Q: The target is the bacterial Thoeris protein ThsB, a TIR-like domain-containing protein.

Target sequence: MSYKDKTYIIFDGDKDKWAYARMKGWKALEHIDFNFEDAHSEYTLTSNANNEYYIKGKLKKRFANACQVVVLIGESTKNLYKYVRWEIEVAQDLGLPIIAVNLDGSKLQNNKTCPPIIRDTYTVHIPFKMKIIKYALDNFPKEFKGKKSNSSNGGRIYPESVYQSLGLN

Starting minibinder: SELSFSELFDRLMLEGAEAPAFARFGQNDELFDRFRAAQKAAEASTSPELKRRFPDAFQRFIERIRASNSEAGVDELARIVAQ

The two are predicted to dock like this:
């Protein structure tokens, strides 16, 4: 498992496109070989765009090759506007590790912005910083798959020593 | 028919997301955080003066990113928004 594994990025396309654009900039630098794509880019212009069953079918096929998903959590993400809800639900149905990235910079789970459907799941919560995102992609999927039960009532939070080792705060 | 600060940046960043100058700007956490603070302040403002001045200020910001002078660009945006 590494940050180079296929990853889909889930975000509110109306409010948080700036954050995805910033990540594309990180990927464009040759020393950082992130392997991610926008989760909903290829189906939003179809005549079936409002059909949940149809869209989830497309998502299941698209996510079948993914190793994890990242959810960018902005101020509107808790509202689960389409297609954010369906993308998270499909990732959960497929048992994919979910990495929650707080666009407000919080190192903790923030229930004021976090979507309800991931609040009680085993999900890692990190700030929007390149080095910790790379760290989570390298480490959290293995940790997630090593758990026998996803009955955790809270998210995974990294200790401050992890941030210090990355040169962050 | 006004474009928000966020919409203007999204268009230009998406068009140039892979350009080295824009990518380097996006790697500077402190400067990017200052940019985001200015963007939030601009979006919260009701100032007609800001709306009149913003297009030119944003164009200078983009030119300064292209010239690898992002700090001056963010400084100017912050000044315009604070007025």
């Amino acid at each position: 498992m590494s940050y180079k594994d296929k990853t889909y990025i889930i975000f509110d396309g109306d409010k948080d496109k700036w954050a995805y654009a910033r990540m594309k900039g990180w990927k464009a630098l040759e020393h950082i070989d992130f392997n991610f794509e926008d989760a909903h880019s290829e189906y939003t212009l179809t005549s079936n765009a409002n059909n949940e069953y149809y869209i989830k079918g497309k998502l299941k096929k698209r996510f079948a090759n993914a190793c994890q998903v990242v959810v960018l959590i902005g101020e509107s993400t808790k509202n689960l506007y389409k297609y954010v809800r369906w993308e998270i639900e499909v990732a959960q149905d497929l048992g994919l590790p979910i990495i929650a990235v707080n666009l407000d910079g919080s190192k903790l789970q923030n229930n004021k912005t976090c979507p309800p459907i991931i609040r009680d799941t085993y999900t890692v919560h990190i700030p929007f910083k390149m080095k910790i995102i790379k760290y989570a992609l390298d480490n959290f999927p293995k940790e997630f798959k090593g758990k026998k039960s996803n009955s955790s009532n809270g998210g995974r939070i990294y200790p401050e020593s992890v941030y210090q080792s990355l040169g962050l705060n | 028919s006004e474009l928000s600060f966020s919409e203007l940046f999204d268009r230009l960043m998406l068009e140039g997301a892979e350009a080295p100058a824009f990518a380097r700007f996006g790697q500077n956490d402190e400067l990017f955080d200052r940019f985001r603070a200015a963007q939030k302040a601009a979006e919260a403002s009701t100032s007609p003066e800001l709306k009149r001045r913003f297009p030119d200020a944003f164009q200078r910001f983009i030119e300064r990113i292209r010239a690898s002078n992002s700090e001056a660009g963010v400084d100017e945006l912050a000044r315009i928004v604070a007025q």

All structures and outcomes here are computed predictions, and nothing is measured in a lab.

The first variant changes the binder's Asp10 to Ala. In helix 1, this aspartate lies against target Lys17 and Trp18 and hydrogen-bonds to the Trp18 backbone. What happens?

A: Predicted affinity is essentially unchanged, so the starting design remains the reference. Ala10 keeps only the Lys17 contact, but binder Met13 now meets target Ala21 and Arg22, and binder Leu14 reaches target Lys24. That packing may offset the lost hydrogen bond.

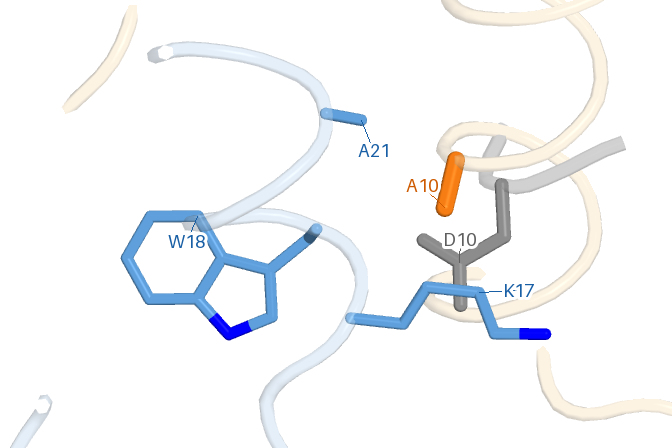
Asp10 to Ala near target Lys17, Trp18 and Ala21, with the old side chain gray, the new one orange and target residues blue. In every panel, a dashed line is a polar contact in that particular model; the description keeps to bonds found in a majority of the models.

Q: What about Glu18 to Arg? This binder loop residue rests against target Ala28.

A: Predicted affinity falls sharply, and the mutation is dropped. The binder has no reliable placement on the target. Reversing a charge near a surface rich in lysine and arginine could be unfavorable, at least in this sequence.

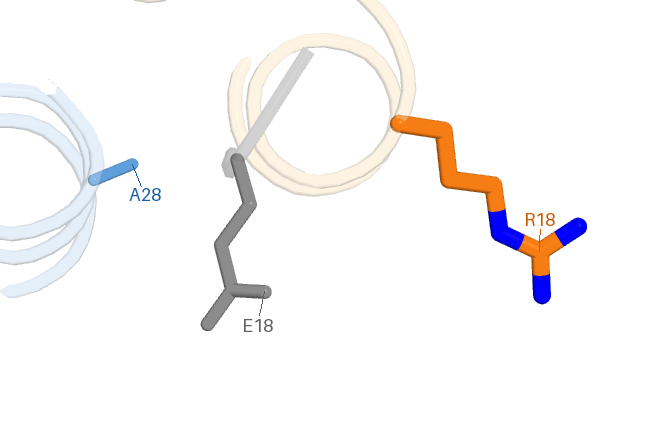
Glu18 to Arg, overlaid on the reference pose beside target Ala28.

Q: Suppose Asp10 to Ala and Glu18 to Arg come together with Leu8 to Gln and Gly26 to Ile. Binder Leu8 has no stable target contact, while Gly26, in helix 2, makes a backbone hydrogen bond to target Arg22.

A: The modelled interface improves, and this becomes the reference, with all four mutations carried forward. The pose shifts. Ile26 keeps the bond to target Arg22, adds a backbone bond to Trp26, and nestles against Gly25 and Trp26. Binder Lys40 gains a salt bridge to target Glu75. Ala10 touches target Lys17, while Gln8 and Arg18 have no lasting partners. Binder Leu14 loses target Lys17 and Ala21, and binder Ala23 loses target Gly25.

A target glycine leaves room for a hydrophobic side chain, so Ile26 is a plausible contributor, though its effect is not isolated. Arg18, so costly alone, is tolerated in this setting.

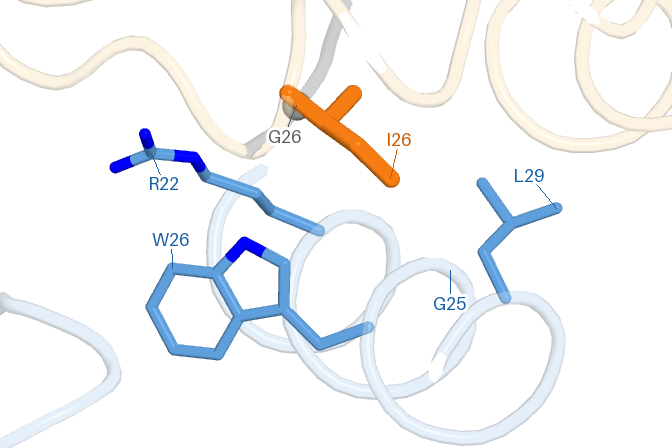
Gly26 to Ile among target Arg22, Gly25, Trp26 and Leu29.

Q: How does the binder fare with Glu15 to Arg, Gly16 to Asn and Ser47 to Asp? The first two sit in helix 1 and the third in a loop, none in regular contact with the target.

A: Predicted affinity rises, and all three join the reference. The new residues do not engage the target either, so contacts cannot explain the gain. An effect on the binder's own conformation is possible.

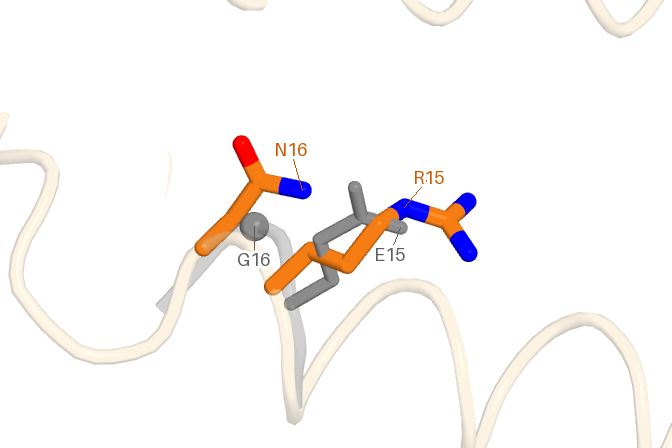
Glu15 to Arg and Gly16 to Asn, with no target residue near enough to draw.

Q: And Ser1 to Gln, at the binder's N-terminus, which has no consistent target partner?

A: The modelled interface holds about level, and the reference stays. Gln1 is just as unengaged. Binder Ser6 picks up a contact with target Lys15, to no evident benefit.

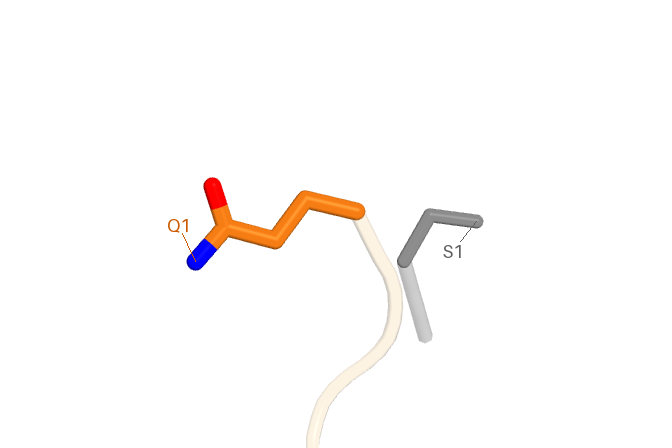
Ser1 to Gln, with no target residue within drawing range.

Q: Take Glu2 to Arg near the binder's N-terminus, Phe35 to Leu in helix 3 and Pro55 to Arg in helix 4. None of the old residues reliably touches the target.

A: Predicted affinity is lower, so these are left behind. The replacements also lack stable target contacts, leaving the cause unclear. Added positive charge or altered packing within the binder might be responsible.

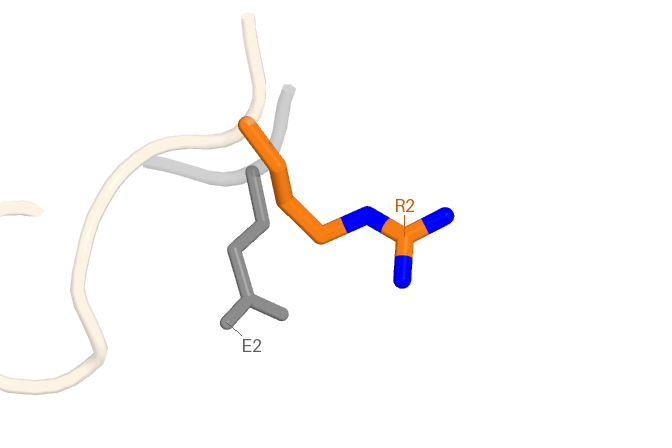
Glu2 to Arg, with no target residue close enough to show.

Q: What follows from Ala23 to Glu, Gln27 to Glu and Asn28 to Leu? In binder helix 2, Ala23 grazes target Leu29, while Gln27 lies against Leu29 and hydrogen-bonds to target His31. Asn28, in the following loop, brushes target Arg22.

A: The modelled interface deteriorates badly, and the reference stands. No dependable pose emerges. Two carboxylates beside a hydrophobic leucine may be costly to shield from water, although Leu28 could share the blame.

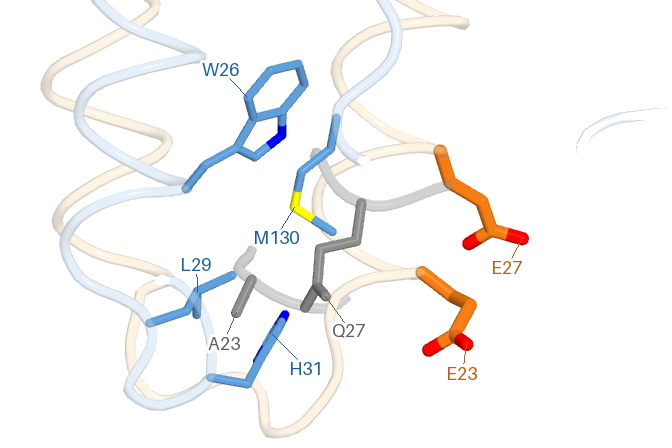
Gln27 to Glu and Ala23 to Glu, overlaid on the reference pose near target Trp26, Leu29, His31 and Met130.

Q: What does Phe5 to Asn do alone? This ring in binder helix 1 leans on target Trp18.

A: Predicted affinity falls, so Phe5 is kept. Asn5 makes no lasting target contact. A small polar amide probably cannot replace the broad nonpolar surface that phenylalanine offers to tryptophan.

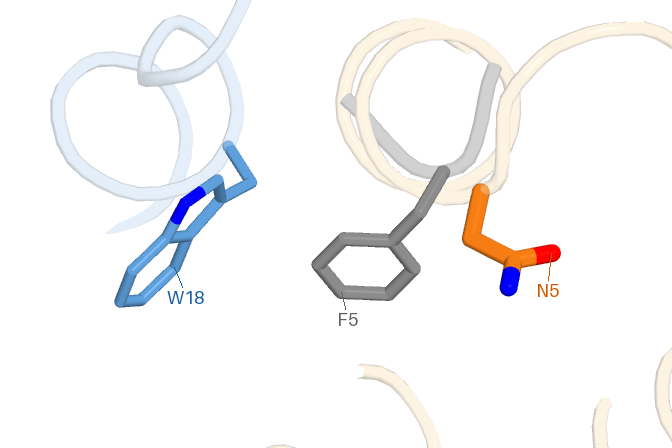
Phe5 to Asn beside target Trp18.

Q: Consider Glu7 to Asp, Met13 to Val, Asn28 to Gln and Phe32 to Glu. Binder Glu7 forms a salt bridge with target Lys17, Met13 touches target Ala21, and Asn28 skims target Arg22. Phe32, in helix 3, sits against target Trp18 and Arg22.

A: Predicted affinity is much lower, and none is adopted. The binder's position becomes uncertain. Glu32 puts a charge where a ring covered the target's tryptophan, and the shorter Asp7 and Val13 may not reach their partners. Any of these could contribute.

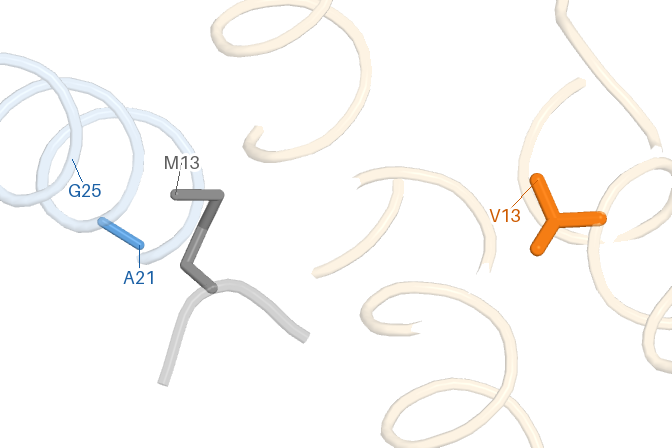
Met13 to Val, overlaid on the reference pose near target Ala21 and Gly25.

Q: How about Phe9 to His, Ala10 to Val and Arg36 to Ala? Binder Phe9 contacts target Trp18 and Arg22, Ala10 meets target Lys17, and Arg36, in helix 3, lies along target Trp18.

A: The modelled interface deteriorates severely, so the reference is retained. The prediction cannot settle on a bound arrangement. A more polar ring at 9 and a much shorter side chain at 36 would both reduce the nonpolar cover around target Trp18. Branched valine may also suit the helix less well than alanine.

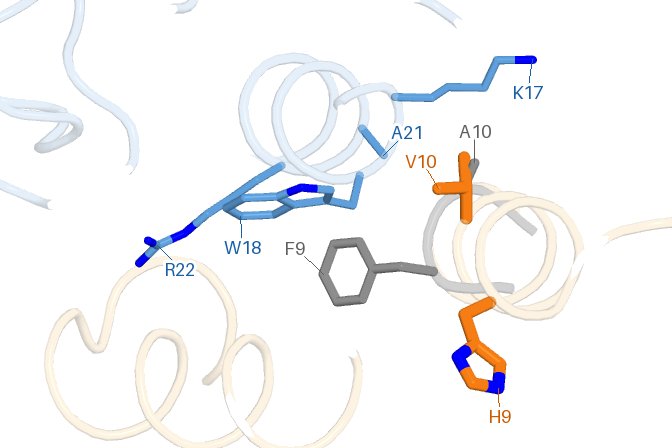
Ala10 to Val and Phe9 to His near target Lys17, Trp18, Ala21 and Arg22.

Q: Another variant has Ser6 to Lys, Met13 to Val, Ala17 to Ile and Ile26 to Tyr. Binder Ser6 hydrogen-bonds to the backbone of target Lys15 and Trp18 and touches Lys17 and Trp18. Met13 meets target Ala21, and Ala17 just reaches target Ala28. Ile26 fits against target Arg22, Gly25 and Trp26, with backbone bonds to Arg22 and Trp26.

A: Predicted affinity falls steeply, and the set is discarded. No trustworthy pose remains. Lysine and tyrosine may be too large for these close approaches, and Lys6 brings positive charge toward the target's lysines. Val13 features in another large loss, but again in company.

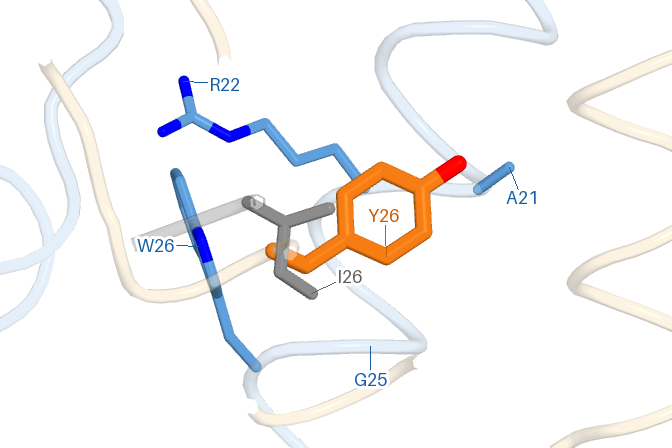
Ile26 to Tyr near target Ala21, Arg22, Gly25 and Trp26.

Q: What of Ser6 to Ala, Glu7 to Arg, Asn28 to Asp and Asp29 to Glu? Binder Ser6 bonds to the target backbone, Glu7 pairs with target Lys17, and Asn28 lightly touches target Arg22. Asp29, in helix 3, forms a salt bridge with target Arg22 and contacts Lys129.

A: Predicted affinity is far lower, leaving the reference in place. The binder has no well-defined docking position. Arg7 would turn attraction to target Lys17 into repulsion, and Ala6 lacks serine's hydroxyl. Both are reasonable suspects, though the other mutations cannot be excluded.

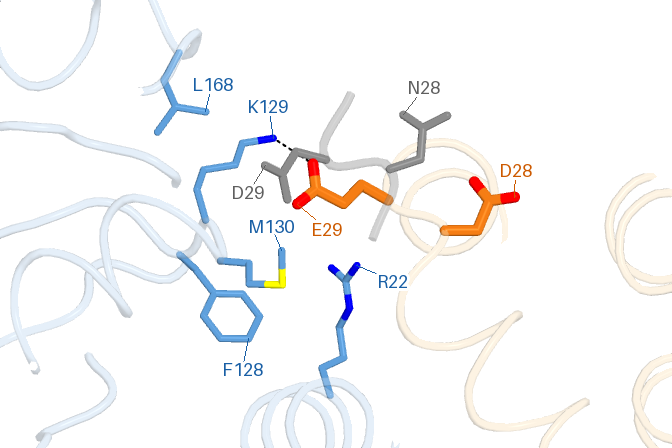
Asp29 to Glu and Asn28 to Asp near target Arg22, Phe128, Lys129, Met130 and Leu168.

Q: Now take Gln27 to Ala, Lys40 to Arg, Ala41 to Arg and Leu50 to Arg. Binder Gln27 engages target Leu29 and His31, and Lys40, in helix 3, pairs with target Glu75. Ala41 and Leu50 have no regular target contact.

A: The modelled interface deteriorates greatly, and these are not kept. Ala27 still touches target Leu29 but loses the His31 hydrogen bond. None of the new arginines holds a target contact, so the Glu75 salt bridge disappears despite the conserved charge at 40. These losses and the added positive charge may all play a part.

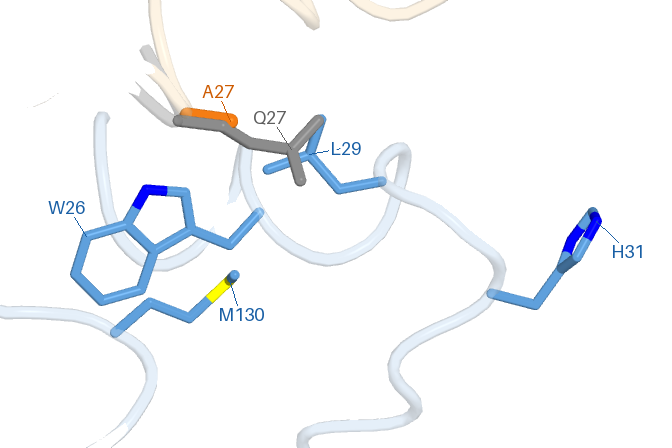
Gln27 to Ala near target Trp26, Leu29, His31 and Met130.

Q: What happens with Met13 to Leu, Ala17 to Arg and Arg36 to Glu? Binder Met13 rests on target Ala21, Ala17 grazes target Ala28, and Arg36 flanks target Trp18.

A: Predicted affinity falls a long way, and the reference is unchanged. The complex is too uncertain to read contacts from. Arginine can lay its long chain and positive charge against an aromatic ring, which glutamate would mimic poorly. Leu13 or the bulky Arg17 might also disturb the fit.

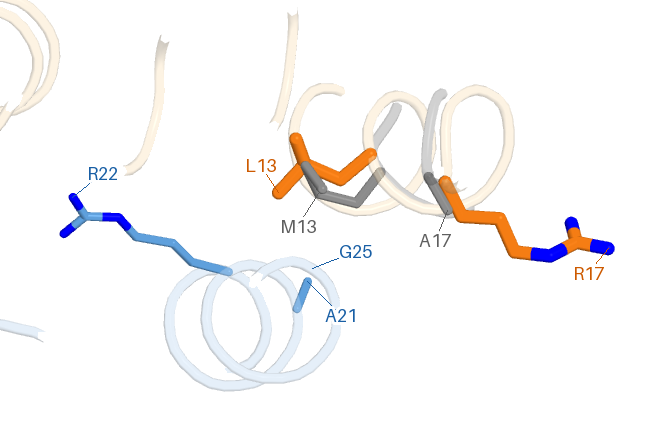
Met13 to Leu and Ala17 to Arg, overlaid on the reference pose near target Ala21, Arg22 and Gly25.

Q: And Gln39 to Val, at a position in binder helix 3 with no persistent target contact?

A: Predicted affinity is higher, and this becomes the reference. Val39 does not engage the target itself. Elsewhere, binder Ala10 gains contact with target Trp18 and binder Leu14 regains target Ala21, while binder Ser6 loses its hydrogen bond to the Trp18 backbone. The effect is presumably indirect, perhaps a small adjustment in how the helices sit.

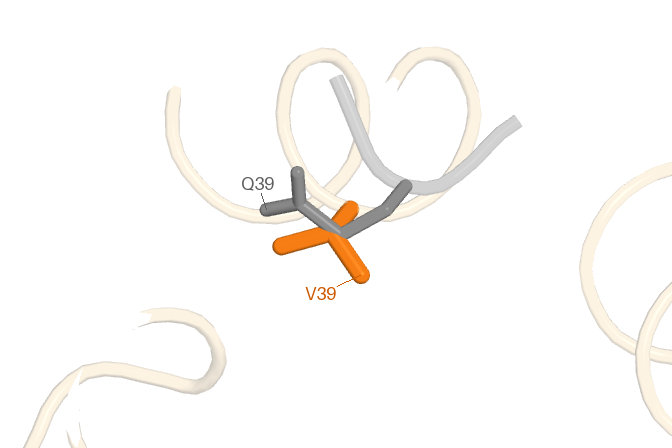
Gln39 to Val, with no target residue near enough to appear.

Q: Which design is best overall?

A: The Val39 variant, whose predicted affinity is far higher than the starting design's and whose interface is modelled with confidence. It carries Leu8 to Gln, Asp10 to Ala, Glu15 to Arg, Gly16 to Asn, Glu18 to Arg, Gly26 to Ile, Gln39 to Val and Ser47 to Asp.

Final sequence: SELSFSEQFARLMLRNARAPAFARFIQNDELFDRFRAAVKAAEASTDPELKRRFPDAFQRFIERIRASNSEAGVDELARIVAQ

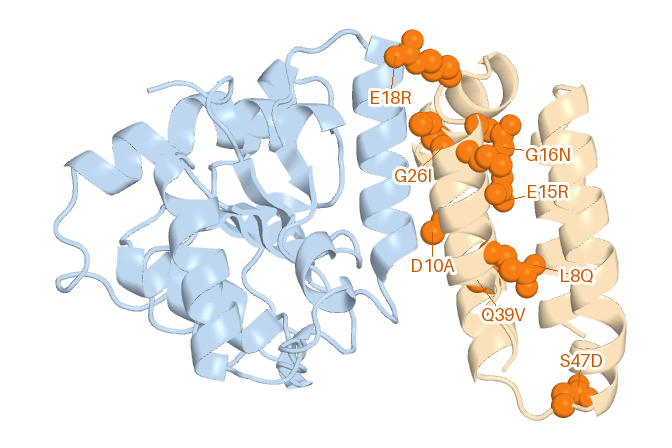
The whole final complex, with the target pale blue, the binder pale orange and side chains that differ from the start as orange spheres.

Q: What does this target want from a binder?

A: The predictions favor nonpolar cover along the target's helical stretch from Lys17 to Leu29. Binder Phe32 and Arg36 lie against target Trp18, with small Ser6 and Ala10 alongside. Binder Met13 and Leu14 cover target Ala21, Ile26 fits over target Gly25 and Trp26, and Ala23 meets target Leu29. Keeping the binder's Phe5, Phe9 and Gln27 is also favored, though they are not among the final model's main contacts.

Around that patch, the models favor complementary charges: binder Glu7 with target Lys17, Asp29 with target Arg22, Asp33 with target Lys129, and Lys40 with target Glu75.

They disfavor polar replacements for the rings near target Trp18, bulky residues at close approaches, acids beside target Leu29 and disrupted salt bridges. Most of those warnings rest on combined mutations, so they are tentative for any single position. Positions outside the interface also deserve attention, since changing them can move predicted affinity either way.